The target is a galectin from Strongyloidea.

Target sequence: MGRSAMHLTSLGIVGPVPYESGLAGEGLSPGKSLYLYGMPEKKGKRFHINILKKNGDIALHFNPRFDEKAVVRNSLISNEWGNEEREGKMPFEKAVGFDLEIKNEDYAFQIMVNGERFASYAHRLEPHELNGLQIGGDVEITGIQLH

Starting minibinder: QRRRGKYTQDEVTQMIVEAARAAGGDEAELAERFARLQERAAEPGQEIDSSPYEDLRRIIRERAARQ

This is the structural model for those sequences.
């Protein structure tokens, strides 16, 4: 973690991974989107984005796995993983930059990759107070926006 | 004899999300809309993963409990 949270809230700022930060204001509340710009590592196997509540529950664990050719989605609630969702073709490519949008709606996250709809993820937790963000694995992040 | 259903699970999940939105936080209305969705999506040998419905129903109940 070599950079301040201020650097990671602006377009074009490269954030070190593993990355962990609080999200400003109300966090990723219904009606808002988290935008992530990055590139999977050339020889990487997996990376993940976690959107968390203050108590440490993971409302969305978004986990592209090149070694399984699937994007795994799940939630961690009271220290227990739920059922994995895996439908959809892998929309990410190693060493190719991507534009990921995770839009929080009242009853689901809507996930777009490179401007195309990838999947809906029905909420398993109340979708307010989503103020935590973690990014890990074999990815470089070049920008993070919340709006 | 066994075939993929009329809809992918992602499509079913999206329909469940839309049903919850249309129900406006009313658990009984969501249940009715889900029952109709099951009838529309049903094919012999095809089962719908109802986990998204169960999760959204729980969220609606928890919201009602908080006022």

All structures and binding effects described here are computed predictions, not measurements.

## Candidate 1: Q14R

Q14, in the binder's first helix, hydrogen-bonds to target R117. The binder with Q14R should bind far less avidly than the starting design, which remains the incumbent. It finds no reliable docking position, plausibly because the new arginine faces another positive charge.

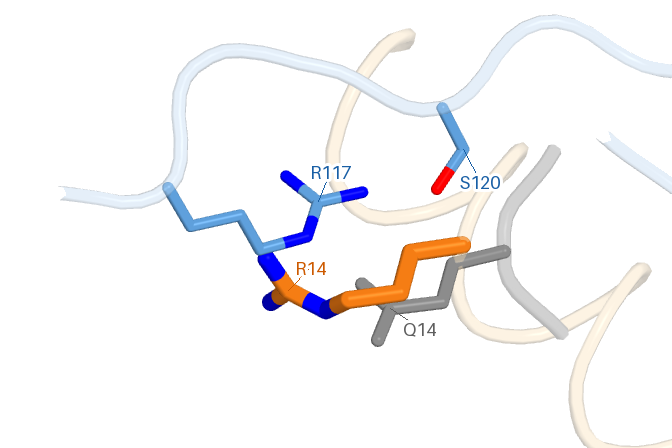
Q14R near target R117 and S120, with the old side chain gray, the new one orange and target residues blue. In every panel, a dashed line is a polar contact in that particular model; a bond that most other predictions lack is treated as absent in the text.

## Candidate 2: V17M

Binder V17, further along helix 1, rests against target Y107, A108 and A122. Swap in V17M and the predicted binding is much weaker. The complex no longer has a well-defined arrangement, suggesting that methionine is too long for this spot.

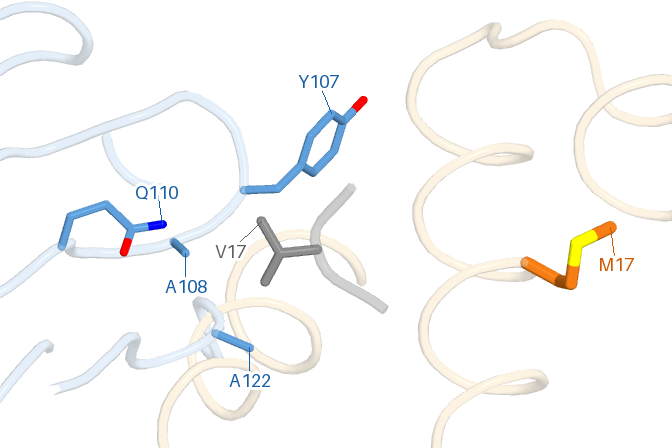
V17M overlaid on the earlier pose, with target Y107, A108 and A122.

## Candidate 3: V17N

Asparagine now replaces the same valine against target Y107, A108 and A122. With V17N, the binder is expected to bind far less tightly, and its placement is uncertain. Asparagine is close to valine in size, so the likely cost is burying a polar amide on a nonpolar surface.

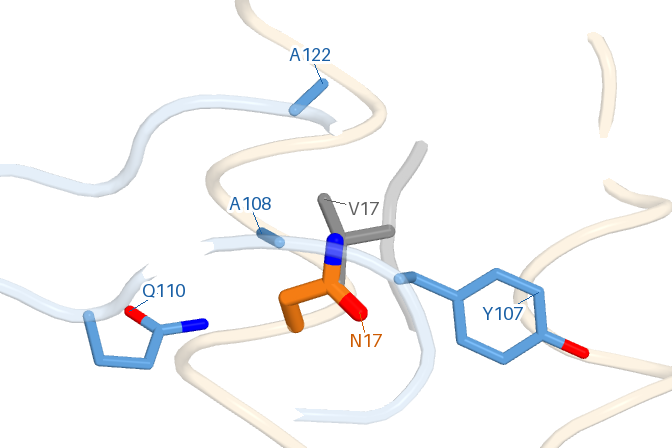
V17N beside target Y107, A108 and A122.

## Candidate 4: D55N

Binder D55, in helix 3, lies along target R124 and forms a salt bridge with it. The D55N binder should bind more avidly, and it becomes the incumbent.

N55 keeps the contact without the charge pairing. Binder T13, Q14 and L56 gain packing against target S120, R117 and H123, respectively, while binder D10 loses its packing against target E87. The salt bridge is apparently dispensable, and the gain may come from both helices settling a little differently.

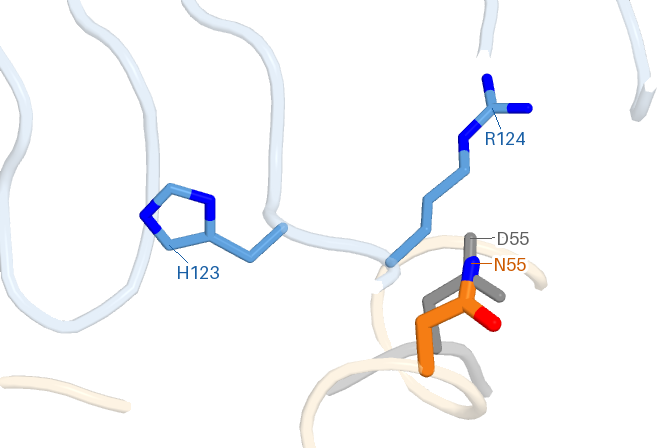
D55N beside target H123 and R124.

## Candidate 5: R21I

Binder R21, in helix 1, pairs with target E105 and leans on Y107. Swap in R21I and the modelled binding is about the same, so the incumbent stays. Isoleucine gives up the salt bridge but still meets Y107, while binder Q14 trades packing against target R117 for hydrogen bonds to Q110 and S120. Either these compensate or the bridge contributes little.

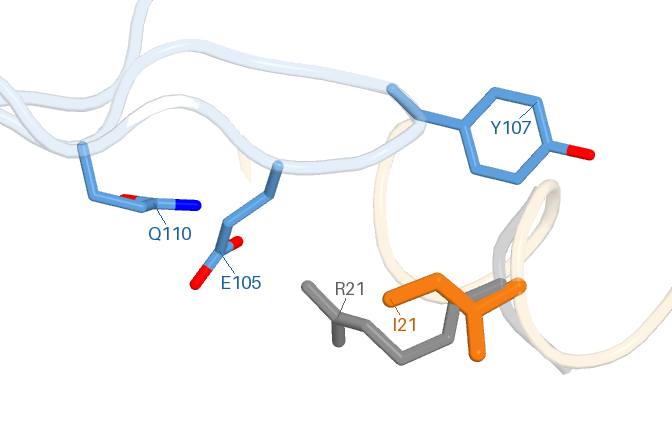
R21I with target E105, Y107 and Q110.

## Candidate 6: G25L/R63L

Binder G25, in a loop, only grazes target Y107, while R63 in helix 3 makes a salt bridge with target E126. With G25L/R63L, the binder is expected to bind far less tightly. No dependable pose emerges. Losing the glycine could strain the loop, and leucine cannot pair with E126, but the two effects cannot be separated.

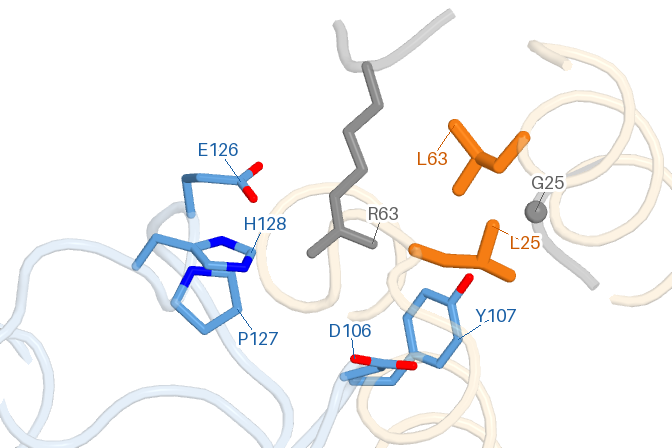
G25L/R63L overlaid on the earlier pose, with target Y107 and E126.

## Candidate 7: V17F/I60T

Binder V17 and I60 approach target Y107 from helices 1 and 3. The binder with V17F/I60T should bind much less avidly than the incumbent, and it does not dock convincingly. Phenylalanine may crowd the valine's site, while threonine offers Y107 less nonpolar surface. Either could be responsible.

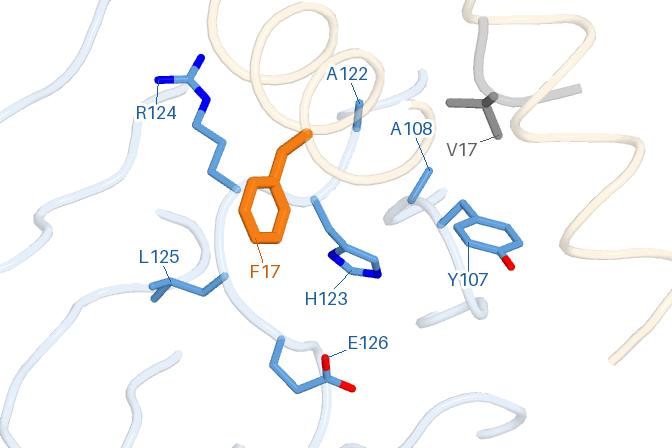
V17F overlaid on the earlier pose, with target Y107, A108 and A122.

## Candidate 8: T13V/S51Q

Binder T13, in helix 1, sits against target S120, and S51 in helix 3 makes no lasting contact with the target. Swap in T13V/S51Q and the result is a stronger predicted binder. Both substitutions join D55N in the new incumbent.

V13 retains the S120 contact, with a methyl in place of threonine's hydroxyl, and Q51 just brushes target N83. The contacts change too little to explain the gain. Easier burial of valine or a more stable helix could contribute, but neither substitution is tested alone.

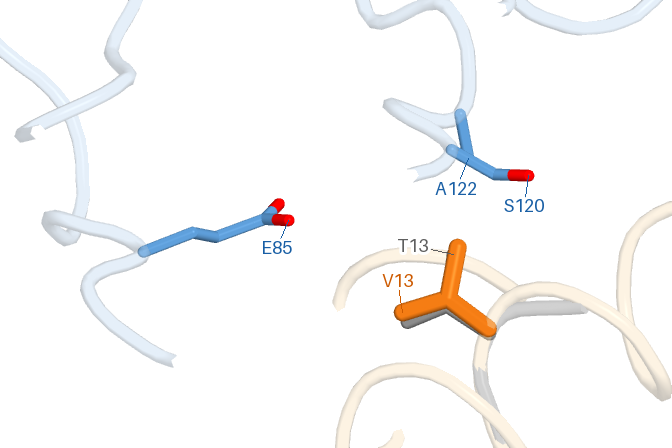
T13V with target E85, S120 and A122.

## Candidate 9: V13H/L56Y

Binder V13 touches target S120, and L56 in helix 3 nestles against target Y107, A122 and H123. With V13H/L56Y, binding is expected to be far less tight. The binder has no settled position, perhaps because one or both rings are too bulky for sites that held aliphatic side chains.

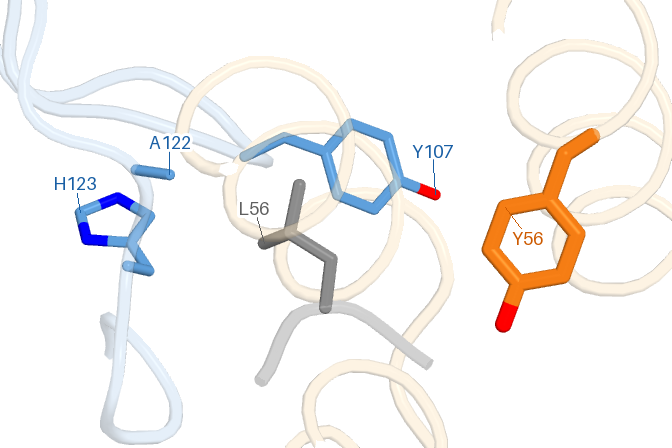
L56Y overlaid on the earlier pose, with target Y107, A122 and H123.

## Candidate 10: D10E/R63Y

Binder D10, in helix 1, forms a salt bridge with target R117, contacts A119, hydrogen-bonds to the S120 backbone and makes a backbone hydrogen bond to E87. Binder R63 pairs with target E126. The D10E/R63Y binder should bind far less avidly than the incumbent.

E10 keeps the E87 and A119 contacts but loses R117 and S120, so the same charge on a longer side chain seems a poor match. Y63 still touches E126 but cannot form a salt bridge. The loss could arise at either site.

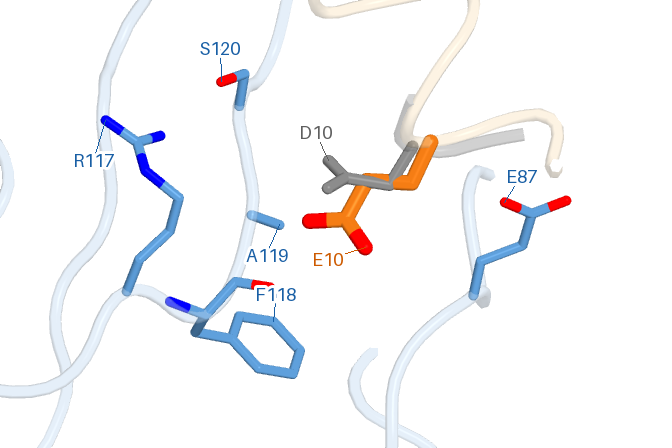
D10E with target E87, R117, A119 and S120.

## Candidate 11: R58Q

Binder R58, in helix 3, hydrogen-bonds to the backbone of target R124. Swap in R58Q and the predicted binding is much weaker. Glutamine makes no persistent contact, and new packing between binder Q9 and target E87 does not make up for it. Arginine's reach is probably needed to get to that backbone.

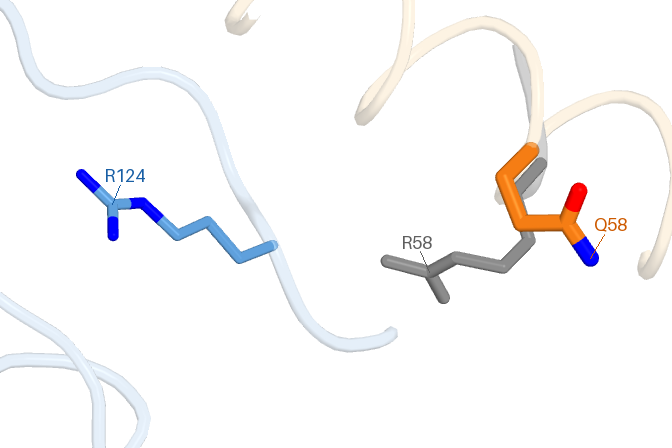
R58Q beside target R124.

## Candidate 12: V17L/L56H

Binder V17 and L56 share the target surface formed by Y107 and A122. With V17L/L56H, the binder is expected to bind far less tightly, and its orientation is unresolved. Leucine adds bulk at 17 and histidine adds polarity at 56, either of which might disturb this close nonpolar fit.

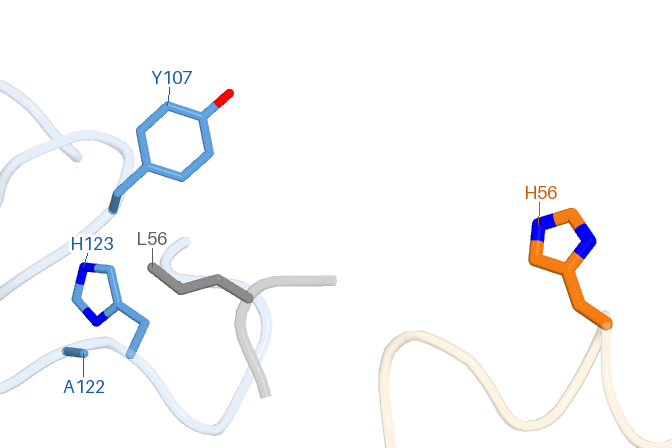
L56H overlaid on the earlier pose, with target Y107, A122 and H123.

## Candidate 13: R21H/N55S

Binder R21 contacts target E105 and Y107, and N55 lies against target R124. The binder with R21H/N55S should bind about as avidly as the incumbent, which is retained.

H21 keeps Y107 but loses the E105 salt bridge, and S55 still touches R124. Binder Q51 now rests against target N83 and hydrogen-bonds to its backbone and to R124. Both substituted positions look tolerant, though the Q51 contacts could mask a loss.

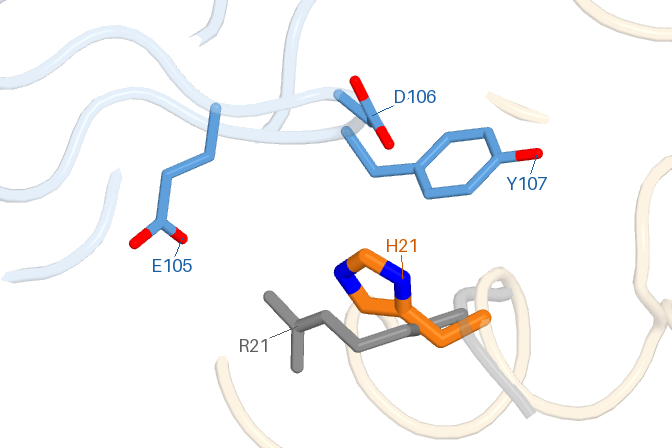
R21H with target E105, D106 and Y107.

## Candidate 14: V17P/I59V

Binder V17 meets target Y107, A108 and A122, while I59 in helix 3 covers target H123, R124 and L125. Swap in V17P/I59V and the modelled binding is far weaker, with no trustworthy pose. Proline probably disrupts helix 1, so this says little about the smaller side chain at 59.

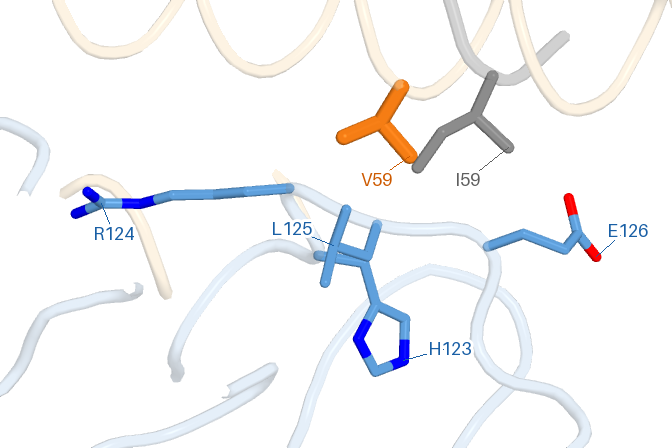
I59V overlaid on the earlier pose, with target H123, R124 and L125.

## Candidate 15: I59F/I60M

Binder I59 lies over the target loop from H123 to L125, and its neighbor I60 touches target Y107. With I59F/I60M, the binder is expected to bind much less tightly.

F59 extends its contacts to target E126 and P127, and M60 keeps Y107. Binder Q9 and Q51 gain packing against target E87 and N83, respectively. However, binder Q9 and D10 lose their backbone hydrogen bonds to E87, and R58 loses its bond to target R124. The new side chains may shift the binder enough to break these polar anchors.

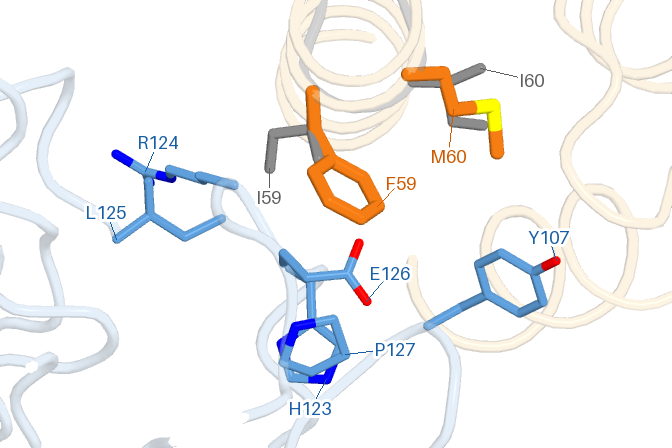
I59F/I60M with the old binder overlaid on the new pose, beside target Y107 and H123 through P127.

## Candidate 16: V17Y

Tyrosine replaces binder V17 against target Y107, A108 and A122. The V17Y binder should bind far less avidly than the incumbent.

Y17 keeps Y107 and A108 and reaches target E105 with packing and a hydrogen bond, but leaves A122. Binder R21 loses its E105 salt bridge, and Q14 shifts from target R117 to Q110 and S120. Those last changes also accompany R21I at no clear cost, which points to the ring's poor fit as the likelier cause.

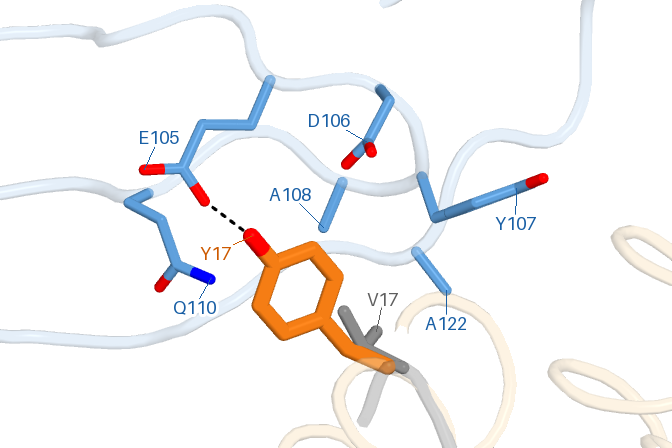
V17Y with target E105, Y107, A108 and A122.

## Candidate 17: A20S/R58Y

Binder A20, in helix 1, touches target Y107, and R58 bonds to the backbone of target R124. Swap in A20S/R58Y and the result is a much weaker predicted binder that cannot be placed with confidence. Given R58Q, losing the arginine may be enough, though a hydroxyl at 20 could also be unfavorable.

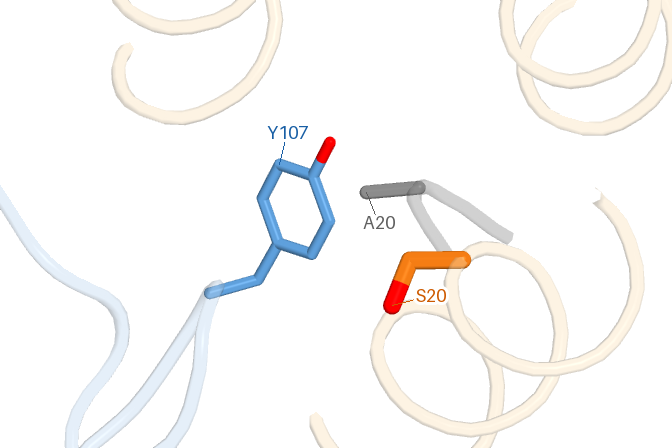
A20S beside target Y107.

## What this galectin wants

The best design is T13V/S51Q/D55N, predicted to bind far better than the start through a confidently modelled interface.

Final sequence: QRRRGKYTQDEVVQMIVEAARAAGGDEAELAERFARLQERAAEPGQEIDSQPYENLRRIIRERAARQ

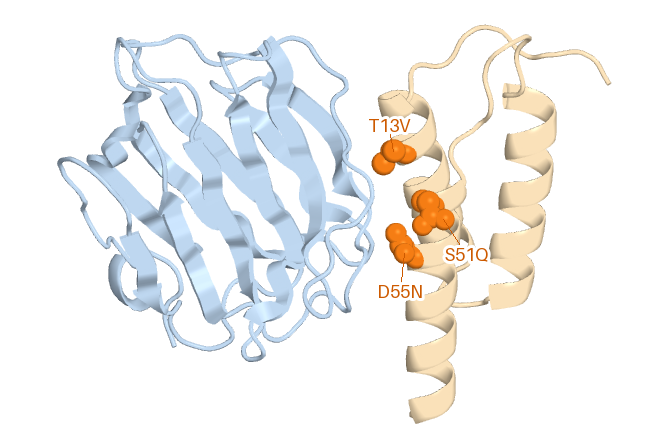
The final complex, with the target pale blue, the binder pale orange and the side chains that differ from the start as orange spheres.

The predictions favor compact nonpolar side chains around target Y107, A108 and A122 and the loop from H123 to L125, supplied by binder V17, A20, L56, I59 and I60. The evidence is firmest for valine at 17, where longer, aromatic and polar replacements each fare badly alone. The other positions are changed only in pairs.

Around this core, the models favor binder R58 reaching the backbone of target R124 and, less certainly, D10 and R63 pairing with target R117 and E126. They prefer neutral asparagine to aspartate at binder position 55 and support V13 and Q51 together, while position 21 can do without its salt bridge. They argue against arginine at 14, facing target R117, and against bulky core substitutions, even those that reach more of the target.